Sequence changes in a designed minibinder against holo-[acyl-carrier-protein] synthase

The target is holo-[acyl-carrier-protein] synthase, the enzyme that attaches the phosphopantetheine arm to acyl carrier protein; the sequence used may be one domain of it. The site is made mostly of β-strands. One stretch runs from M1 to K11 and the other from F102 to E119, with K61 contributed by a helix. Much of this surface is nonpolar (I2, I5, V7, I9, F102, F108, I113, F115, I117), with polar or charged residues such as K11, S104, S106 and E119 among and around it.

Target sequence: MIQGIGVDIIKIERIKKAIERSGKGFIDRVFTIGEQNYCLSMKNKFQHFAVRFAAKEAVLKTFGLGWNSISWKSIEVVNDENGSPMVILHGKIKTVSPGKMFISLSHFEEYAIAFVILEKS

All structures and all verdicts on binding given here are computed predictions; none has been measured in an experiment.

The binder is an 83-residue minibinder. In its starting model, strand 1 (Q3, I5, L7, V9, P10, E11) lies against the first stretch of the target, while helix 1 (P53 to K69) covers the second. L57, near the start of that helix, touches F102, I103, S104, F115 and I117 of the target. Each candidate below is compared with the parent sequence, meaning the best design so far, which at first is the starting design.

Starting design: DKQYITLTVPEVDTGDIVIIDIVLDDDNDKIDVVITYPDGEKKVIIVNEPPTPESVLALLKSLIIDLLKKGYKNLEIRVRIRN

The two are predicted to dock like this:
């Protein structure tokens, strides 16, 4: 049964500017090593960073949470063997998750969009 | 059992709001959508599919990208689950 839905949209340029201004500081604060390795291997790296940033925001919206008690890295986007995105939860947010998460990532013009569904098991 | 999801495109805090009302109807394998445009015009979409994570993700992606292409930057998504 679907229990929560989260959607977030951001400008890719916002993420590009954050990375260019702060470099590894911003990247290391927000993204896991796995996420960094994936994004840096891609031609459109800023787009891939942006959709992961949007995904983390969208995941929090499914819980009705803000960033006050949650680390950015506790929400990790990975890709399976077919390139499909998945969400892995780490730390405390993993223990309070009531179910399974489904995610879709998109981009359109200058925007990155993430769509997340929380399904109760 | 209503969930309110607001989606505002970053750095655009002005403009007309499009309201998207979605009813997930497990009992009838339907997803009912009513889009209310800023001028009050309504568009009704009925999807004859079970409301699964896959079908709802596909619907949301299609609706939101279509509205963004049309220039609507302020979206309010209201989701209700019919028991």
């Amino acid at each position: 049964m679907i229990q929560g839905i989260g959607v977030d949209i951001i400008k890719i340029e916002r993420i590009k500017k954050a990375i260019e201004r702060s470099g590894k500081g911003f990247i290391d604060r927000v993204f896991t090593i796995g996420e960094q390795n994936y994004c840096l291997s891609m031609k459109n790296k800023f787009q891939h960073f942006a959709v992961r940033f949007a995904a983390k925001e969208a995941v929090l919206k499914t819980f009705g949470l803000g960033w006050n008690s949650i680390s950015w890295k506790s929400i990790e986007v990975v890709n399976d063997e077919n390139g499909s995105p998945m969400v892995i939860l780490h730390g405390k947010i993993k223990t309070v998750s009531p179910g399974k998460m489904f995610i879709s990532l998109s981009h359109f013009e200058e925007y990155a969009i993430a769509f997340v569904i929380l399904e109760k098991s | 059992d209503k969930q309110y999801i607001t989606l505002t495109v970053p750095e655009v805090d002005t403009g007309d709001i499009v309201i998207i009302d979605i009813v997930l109807d497990d009992d009838n394998d339907k997803i009912d959508v009513v889009i209310t445009y800023p001028d009050g015009e309504k568009k009704v979409i009925i999807v004859n599919e079970p409301p699964t994570p896959e079908s709802v993700l596909a619907l949301l992606k299609s609706l939101i990208i279509d509205l963004l292409k049309k220039g609507y930057k302020n979206l309010e998504i209201r989701v209700r689950i019919r028991n």

1. In the E11Q, L60F variant, recognition of the target is predicted to be poorer, and the parent sequence is kept. In the parent, E11 on strand 1 forms a salt bridge with target K11; Q11 has no steady contact with the target. On helix 1, F60 keeps the contacts of L60 with target I5 and F115 and adds V7. The neutral glutamine cannot replace the lost charge pairing, which may explain the result, although the two mutations are not separated.

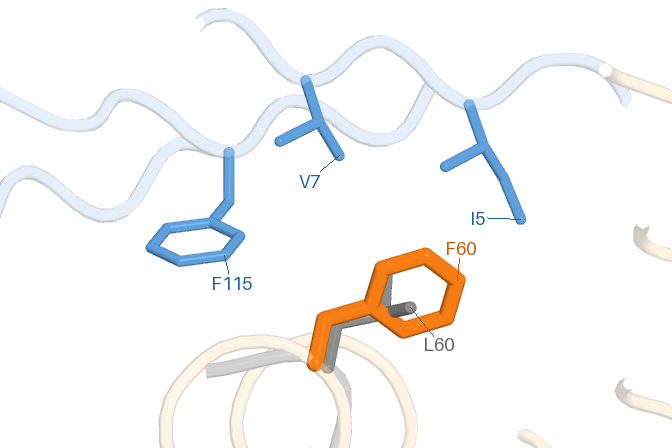
Close-up of L60F, with the old side chain in gray, the new one in orange and target residues I5, V7 and F115 in blue. Only one of the repeated predictions is pictured each time, with dashes for its possible hydrogen bonds; the text goes by what most predictions agree on, which may be fewer bonds.

2. With L57K and K69A, the binder may well bind the target far less avidly, according to the model, and the parent sequence stands. Both positions are on helix 1. L57 spans F102, I103, S104, F115 and I117 of the target, whereas K57 retains only I117. A69 still touches target F108, as K69 does. A likely reason is that a charged lysine is poorly suited to a largely nonpolar patch.

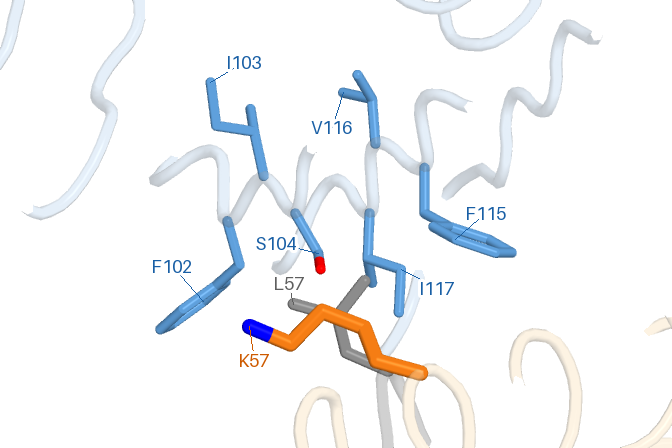
Close-up of L57K, with target residues F102, I103, S104, F115, V116 and I117.

3. Q3A, L60I and L68E together appear to impair binding to the target in the predictions, so the parent sequence is unchanged. Q3, on strand 1, hydrogen-bonds to the backbone of target I5, and A3 makes no steady contact. On helix 1, I60 swaps the contact with target I5 for one with I113 and keeps F115. L68 packs against target F108; E68 instead hydrogen-bonds to Y111 but sits close to E109 of the target. Repulsion between these like charges may contribute. The whole pose also shifts, so no single mutation can be blamed.

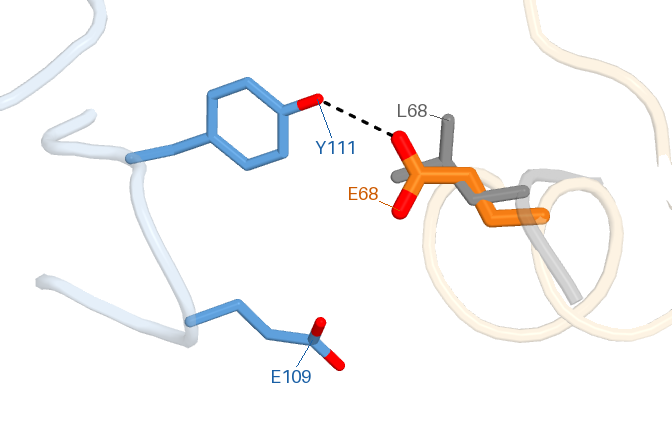
Close-up of L68E, with the old binder laid onto the new pose and target residues E109 and Y111.

4. In the I5S, V9I, I64F variant, recognition of the target is predicted to be poorer, and the parent sequence is retained. On strand 1, I5 packs against target I5, while S5 makes a hydrogen bond to that residue's backbone. V9 touches target Y111, and I9 touches target I9 instead. On helix 1, F64 keeps the contacts of I64 with V7 and F115. Elsewhere, the hydrogen bond from binder Q3 to target I5 disappears. Replacing a nonpolar side chain with polar serine at a nonpolar contact may be part of the cost.

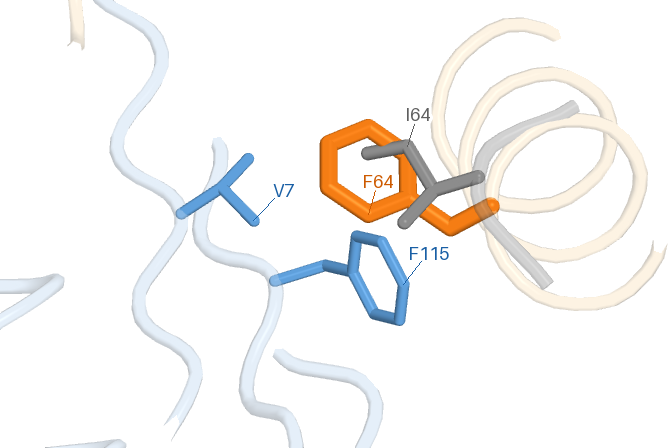
Close-up of I64F, with target residues V7 and F115.

5. With Q3K, L24F and L57Y, the binder may well bind the target far less avidly, by the model's estimate, and the parent sequence remains in place. K3 loses the hydrogen bond that Q3 makes to target I5 and comes only marginally near target Q3. On strand 2, F24 keeps the contact of L24 with target I2 and adds I5. On helix 1, Y57 hydrogen-bonds to S104 but packs only on S104 and F115, giving up F102, I103 and I117. The polar hydroxyl of tyrosine may suit this nonpolar patch poorly, though three mutations share the outcome.

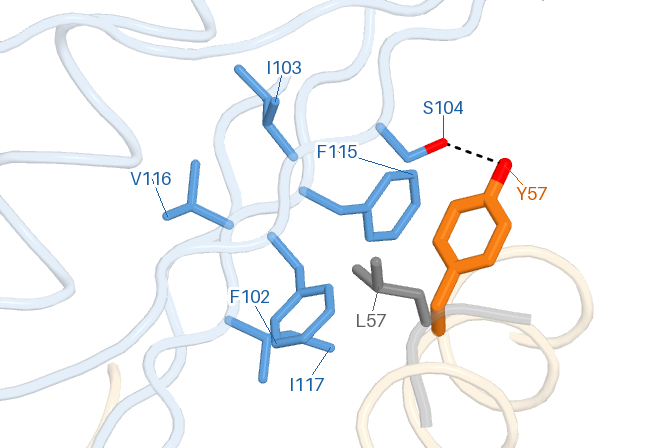
Close-up of L57Y, with target residues F102, I103, S104, F115, V116 and I117.

6. P10T, L57F and K61S together appear to improve binding to the target in the predictions, and this candidate becomes the parent sequence. On strand 1, P10 packs against target I10, whereas T10 has no steady contact. On helix 1, F57 holds every target contact of L57 and adds V116. S61 still touches F115 but loses the hydrogen bond of K61 to S106. The pose shifts, and binder Q3 now hydrogen-bonds to the backbone of target I2 rather than I5. A large nonpolar ring at 57 plausibly suits the patch, but the contacts do not show which mutation matters most.

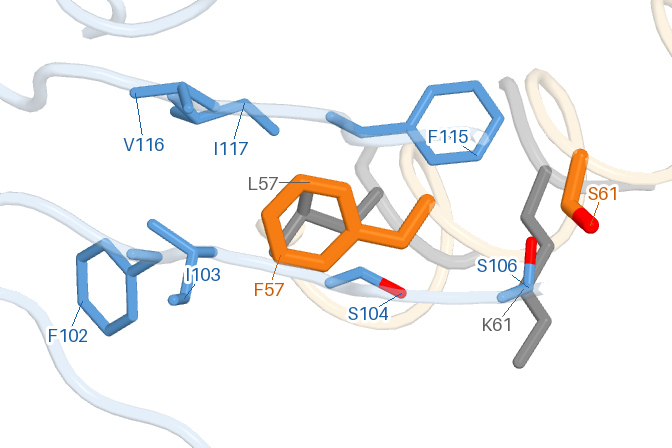
Close-up of L57F and K61S, with target residues F102, I103, S104, S106, F115, V116 and I117.

7. In the I5P, K73M, V79P variant, recognition of the target is predicted to be poorer, and the parent sequence carries on. P5 on strand 1 and P79 on strand 5 both still touch target I5, and P79 also reaches target K61. In the loop before strand 5, the backbone of K73 hydrogen-bonds to target Y111; M73 lacks that bond and only skims K11, E110 and Y111. Binder Q3 also loses its hydrogen bond to target I2. The loss of these two polar contacts may explain the decline.

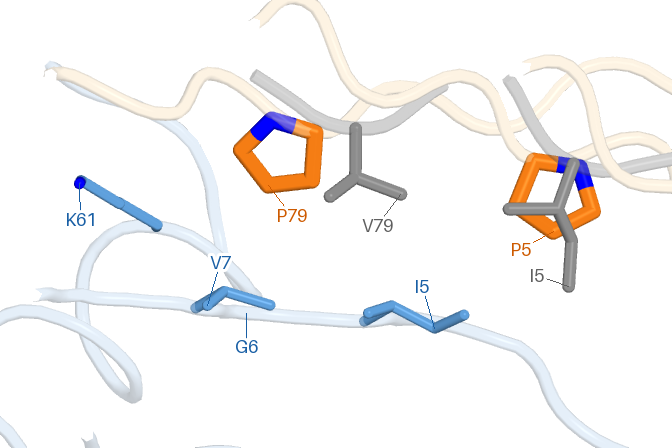
Close-up of V79P and I5P, with target residues I5, G6, V7 and K61.

8. With Q3L, I77F and V79I, the binder may well bind the target less avidly, on the model's reckoning, and the parent sequence is kept. L3 packs on I2 and Q3 of the target but cannot make the side-chain hydrogen bond that Q3 makes to the backbone of I2. On strand 5, F77 keeps the contacts of I77 with V7 and I9 and adds D8, while I79 keeps target I5 and adds G6. Since the two strand 5 positions gain contacts, the missing hydrogen bond is one possible reason, but it is not isolated.

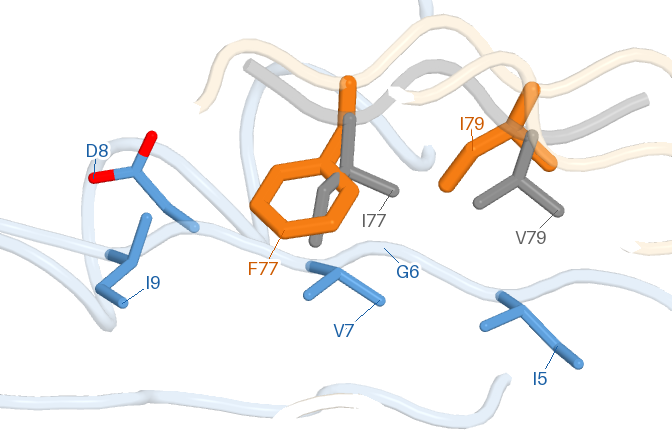
Close-up of I77F and V79I, with target residues I5, G6, V7, D8 and I9.

9. F57Q and K69Y together appear to impair binding to the target severely in the predictions, leaving the parent sequence as it is. On helix 1, F57 packs on F102, I103, S104, F115, V116 and I117 of the target. Q57 forms a hydrogen bond to the backbone of F102 but no longer touches I103, F115 or V116. Y69 keeps the contact of K69 with target F108. A polar amide probably makes poor use of a patch that is mainly nonpolar, and one new hydrogen bond does not seem to compensate.

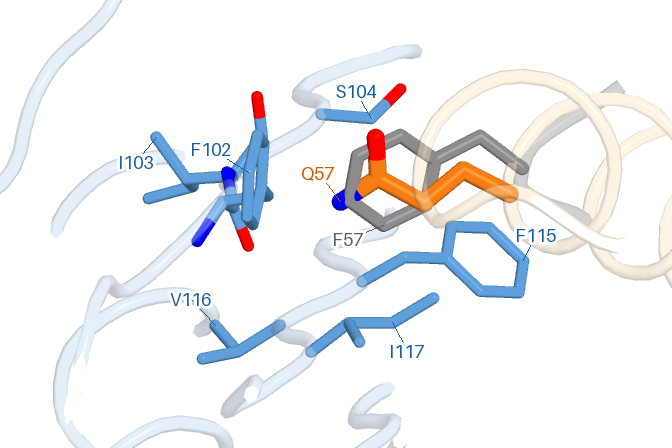
Close-up of F57Q, with target residues F102, I103, S104, F115, V116 and I117.

10. In the P53H, S61K variant, recognition of the target is predicted to be better, and this candidate becomes the parent sequence. Both positions are on helix 1. P53 packs on target F102, and H53 packs on F102 and I117. S61 touches only F115, while K61, the residue of the starting design, touches S106 as well. The larger side chains may simply cover more of the target, but the shares of the two mutations cannot be told apart.

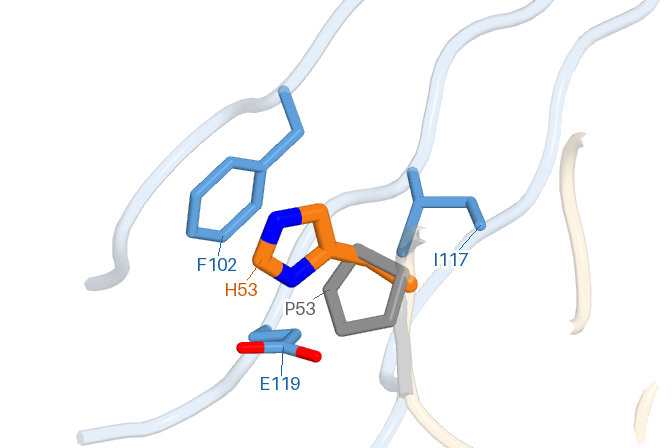
Close-up of P53H, with target residues F102, I117 and E119.

11. With L24F, L68F and K69A, the binder may well bind the target less avidly, as the model sees it, and the parent sequence is retained. On strand 2, L24 only grazes target I2, while F24 packs on I2 and I5. On helix 1, F68 keeps the contacts of L68 with F108 and Y111 and adds I9 and I113. A69 loses the contact of K69 with F108. Most of these changes add contact, so the contacts do not clearly explain the poorer result.

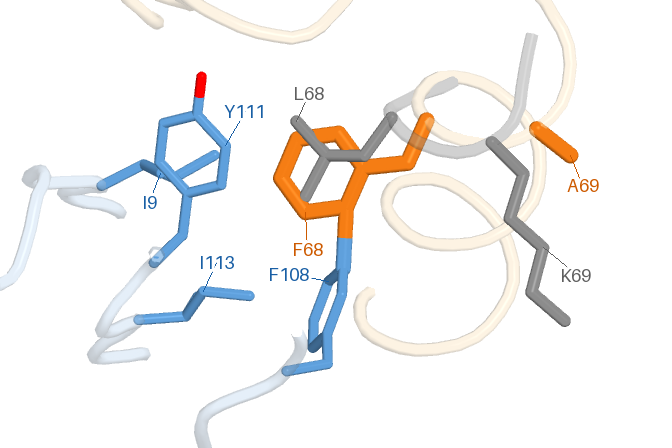
Close-up of L68F and K69A, with target residues I9, F108, Y111 and I113.

12. L24E and V56T together appear to have no clear effect on binding to the target in the predictions, and the parent sequence stands. On strand 2, E24 brushes target I2 as lightly as L24 does. On helix 1, T56 keeps the contact of V56 with target I117. A charged residue at 24 may be tolerated because the side chain there has so little to do with the target.

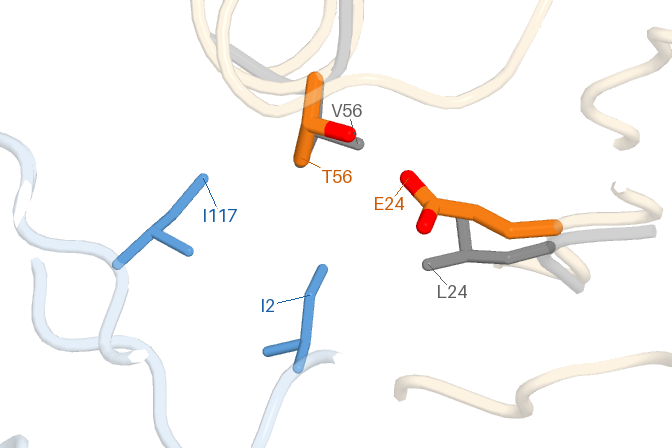
Close-up of V56T and L24E, with target residues I2 and I117.

13. In the L24W, L75Y variant, recognition of the target is predicted to be much poorer, and the parent sequence is unchanged. W24 on strand 2 packs on target I2, a firmer contact than L24 makes. On strand 5, however, L75 packs on target I9, and Y75 has no steady contact. Loss of that nonpolar contact may contribute, although the bulk of tryptophan at 24 cannot be excluded as a cause.

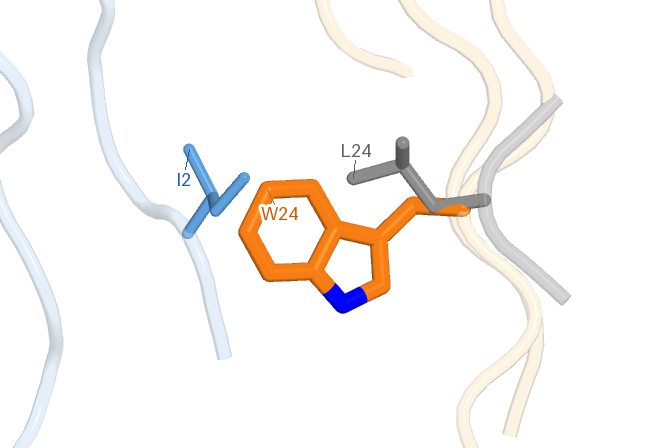
Close-up of L24W, with target residue I2.

14. With V56M and I81L, the binder may well bind the target just as before, in the model's view, and the parent sequence stays in place. On helix 1, M56 retains the contact of V56 with target I117. On strand 5, I81 packs on G4 and I5 of the target, and L81 adds I2 and Q3. Both mutations exchange one nonpolar side chain for another, which fits the small effect.

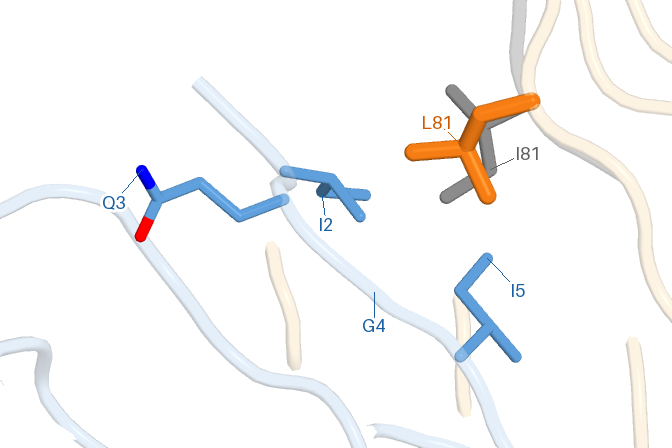
Close-up of I81L, with target residues I2, Q3, G4 and I5.

15. F57Y and L68H together appear to impair binding to the target severely in the predictions, so the parent sequence is kept. On helix 1, Y57 makes a hydrogen bond to the backbone of F102 and still packs on I103, S104, F115 and I117, but it loses the packing of F57 on F102 and V116. H68 keeps the contacts of L68 with F108 and Y111, and neighboring K69 loses F108. Both mutations bring polarity to nonpolar surroundings, a plausible cause that remains unassigned between them.

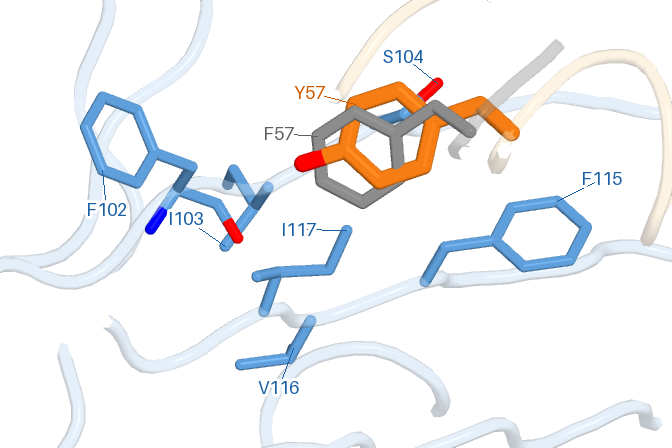
Close-up of F57Y, with target residues F102, I103, S104, F115, V116 and I117.

16. In the L24I, H53T, I64V variant, recognition of the target is predicted to be essentially intact, and the parent sequence is retained. I24 on strand 2 grazes target I2, as L24 does. On helix 1, T53 keeps the contact of H53 with F102 and exchanges I117 for a hydrogen bond to E119. V64 holds all three target contacts of I64: I9, I113 and F115. The replacements preserve most of the contacts, which may be why little changes.

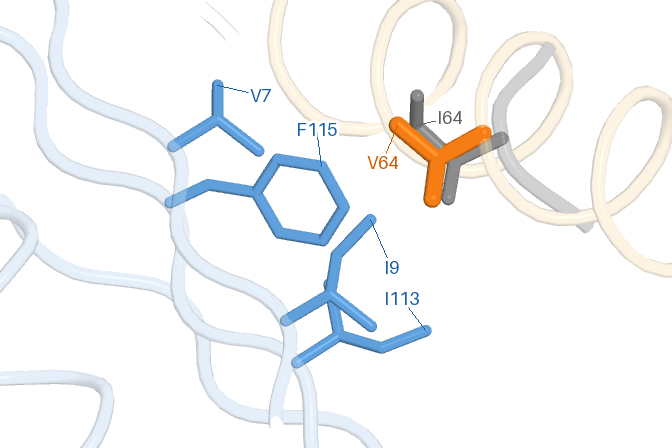
Close-up of I64V, with target residues V7, I9, I113 and F115.

17. With F57W and K61R, the binder may well bind the target less avidly, if the model is right, and the parent sequence remains. On helix 1, W57 keeps F102, I103, S104 and I117 but loses the contacts of F57 with F115 and V116. R61 still touches F115 and hydrogen-bonds to S106, where K61 merely packs. The larger tryptophan may fit this patch less well than phenylalanine, though the arginine may also play a part.

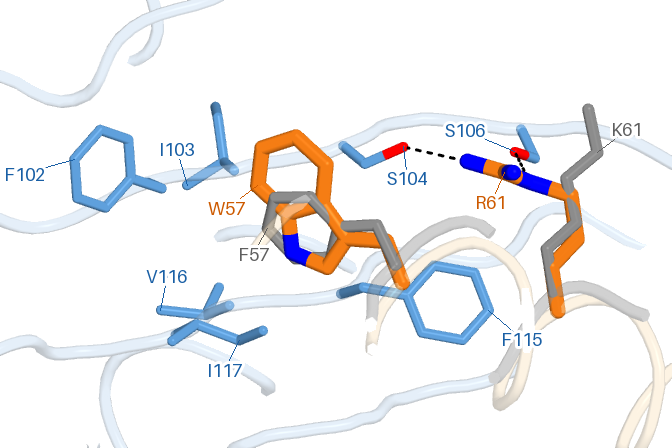
Close-up of F57W and K61R, with target residues F102, I103, S104, S106, F115, V116 and I117.

18. H53P, F57L and E76T together appear to have no clear effect on binding to the target in the predictions, and the parent sequence is not replaced. On helix 1, P53 keeps F102 and trades I117 for E119, while L57 loses only V116 from the contacts of F57. On strand 5, neither E76 nor T76 has a steady contact. Leucine is also large and nonpolar, which may be why it serves here about as well as phenylalanine.

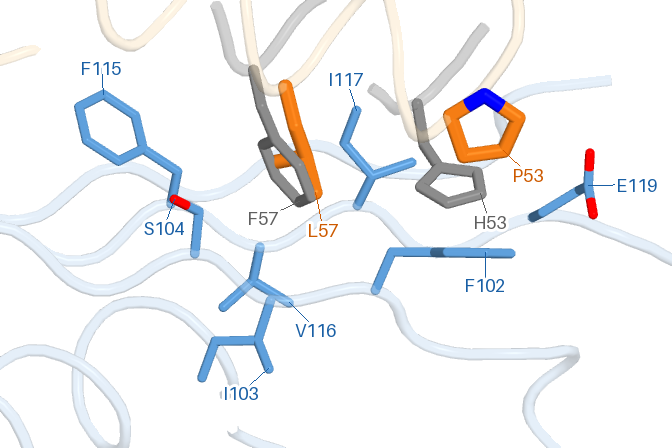
Close-up of F57L and H53P, with target residues F102, I103, S104, F115, V116, I117 and E119.

The best design overall is therefore the candidate from paragraph 10. It differs from the starting design by P10T, P53H and L57F, and it is predicted to bind far better.

Final design: DKQYITLTVTEVDTGDIVIIDIVLDDDNDKIDVVITYPDGEKKVIIVNEPPTHESVFALLKSLIIDLLKKGYKNLEIRVRIRN

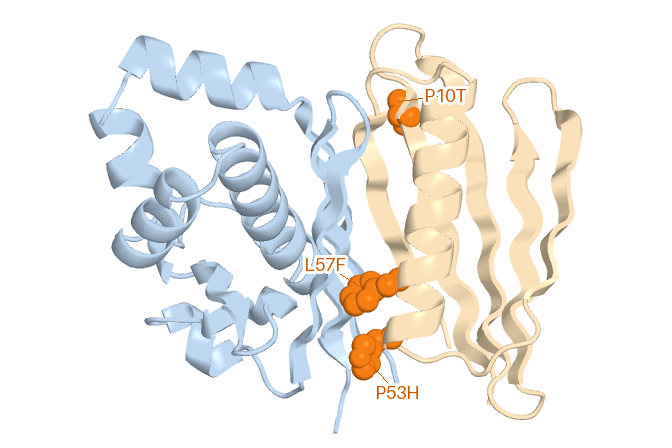
The whole final complex, with the target in pale blue, the binder in pale orange and the side chains that differ from the start as orange spheres.

The predictions favor a binder that covers the nonpolar strands of this target with a matching helix face. Position 57 is central: leucine and phenylalanine both serve, while lysine, glutamine and tyrosine appear only in much poorer candidates and tryptophan in a poorer one. Nearby, 56 and 64 accept modest changes, with threonine or methionine at 56 and valine at 64. Leucine is the safest choice at 60 and 68, and lysine at 69, since every replacement tried there sits in a losing candidate, always alongside other mutations. At 68, acidic residues are best avoided because target E109 is close.

On the strands, glutamine at 3 is favored for its hydrogen bond to the target backbone, and isoleucine at 5, leucine at 75, isoleucine at 77 and valine at 79 are best left alone. The backbone contact of K73 with target Y111 also seems worth keeping. Positions 24 and 53 are more permissive, although phenylalanine and tryptophan at 24 occur only in losing candidates. The salt bridge of E11 is absent from the final contacts, so its value remains open.

One caution concerns credit. The candidate in paragraph 18 returns 53 and 57 to their starting residues yet is predicted to do about as well as the final design. It differs from the starting design only by P10T and E76T, so much of the gain may come from P10T, even though T10 has no steady contact to explain it.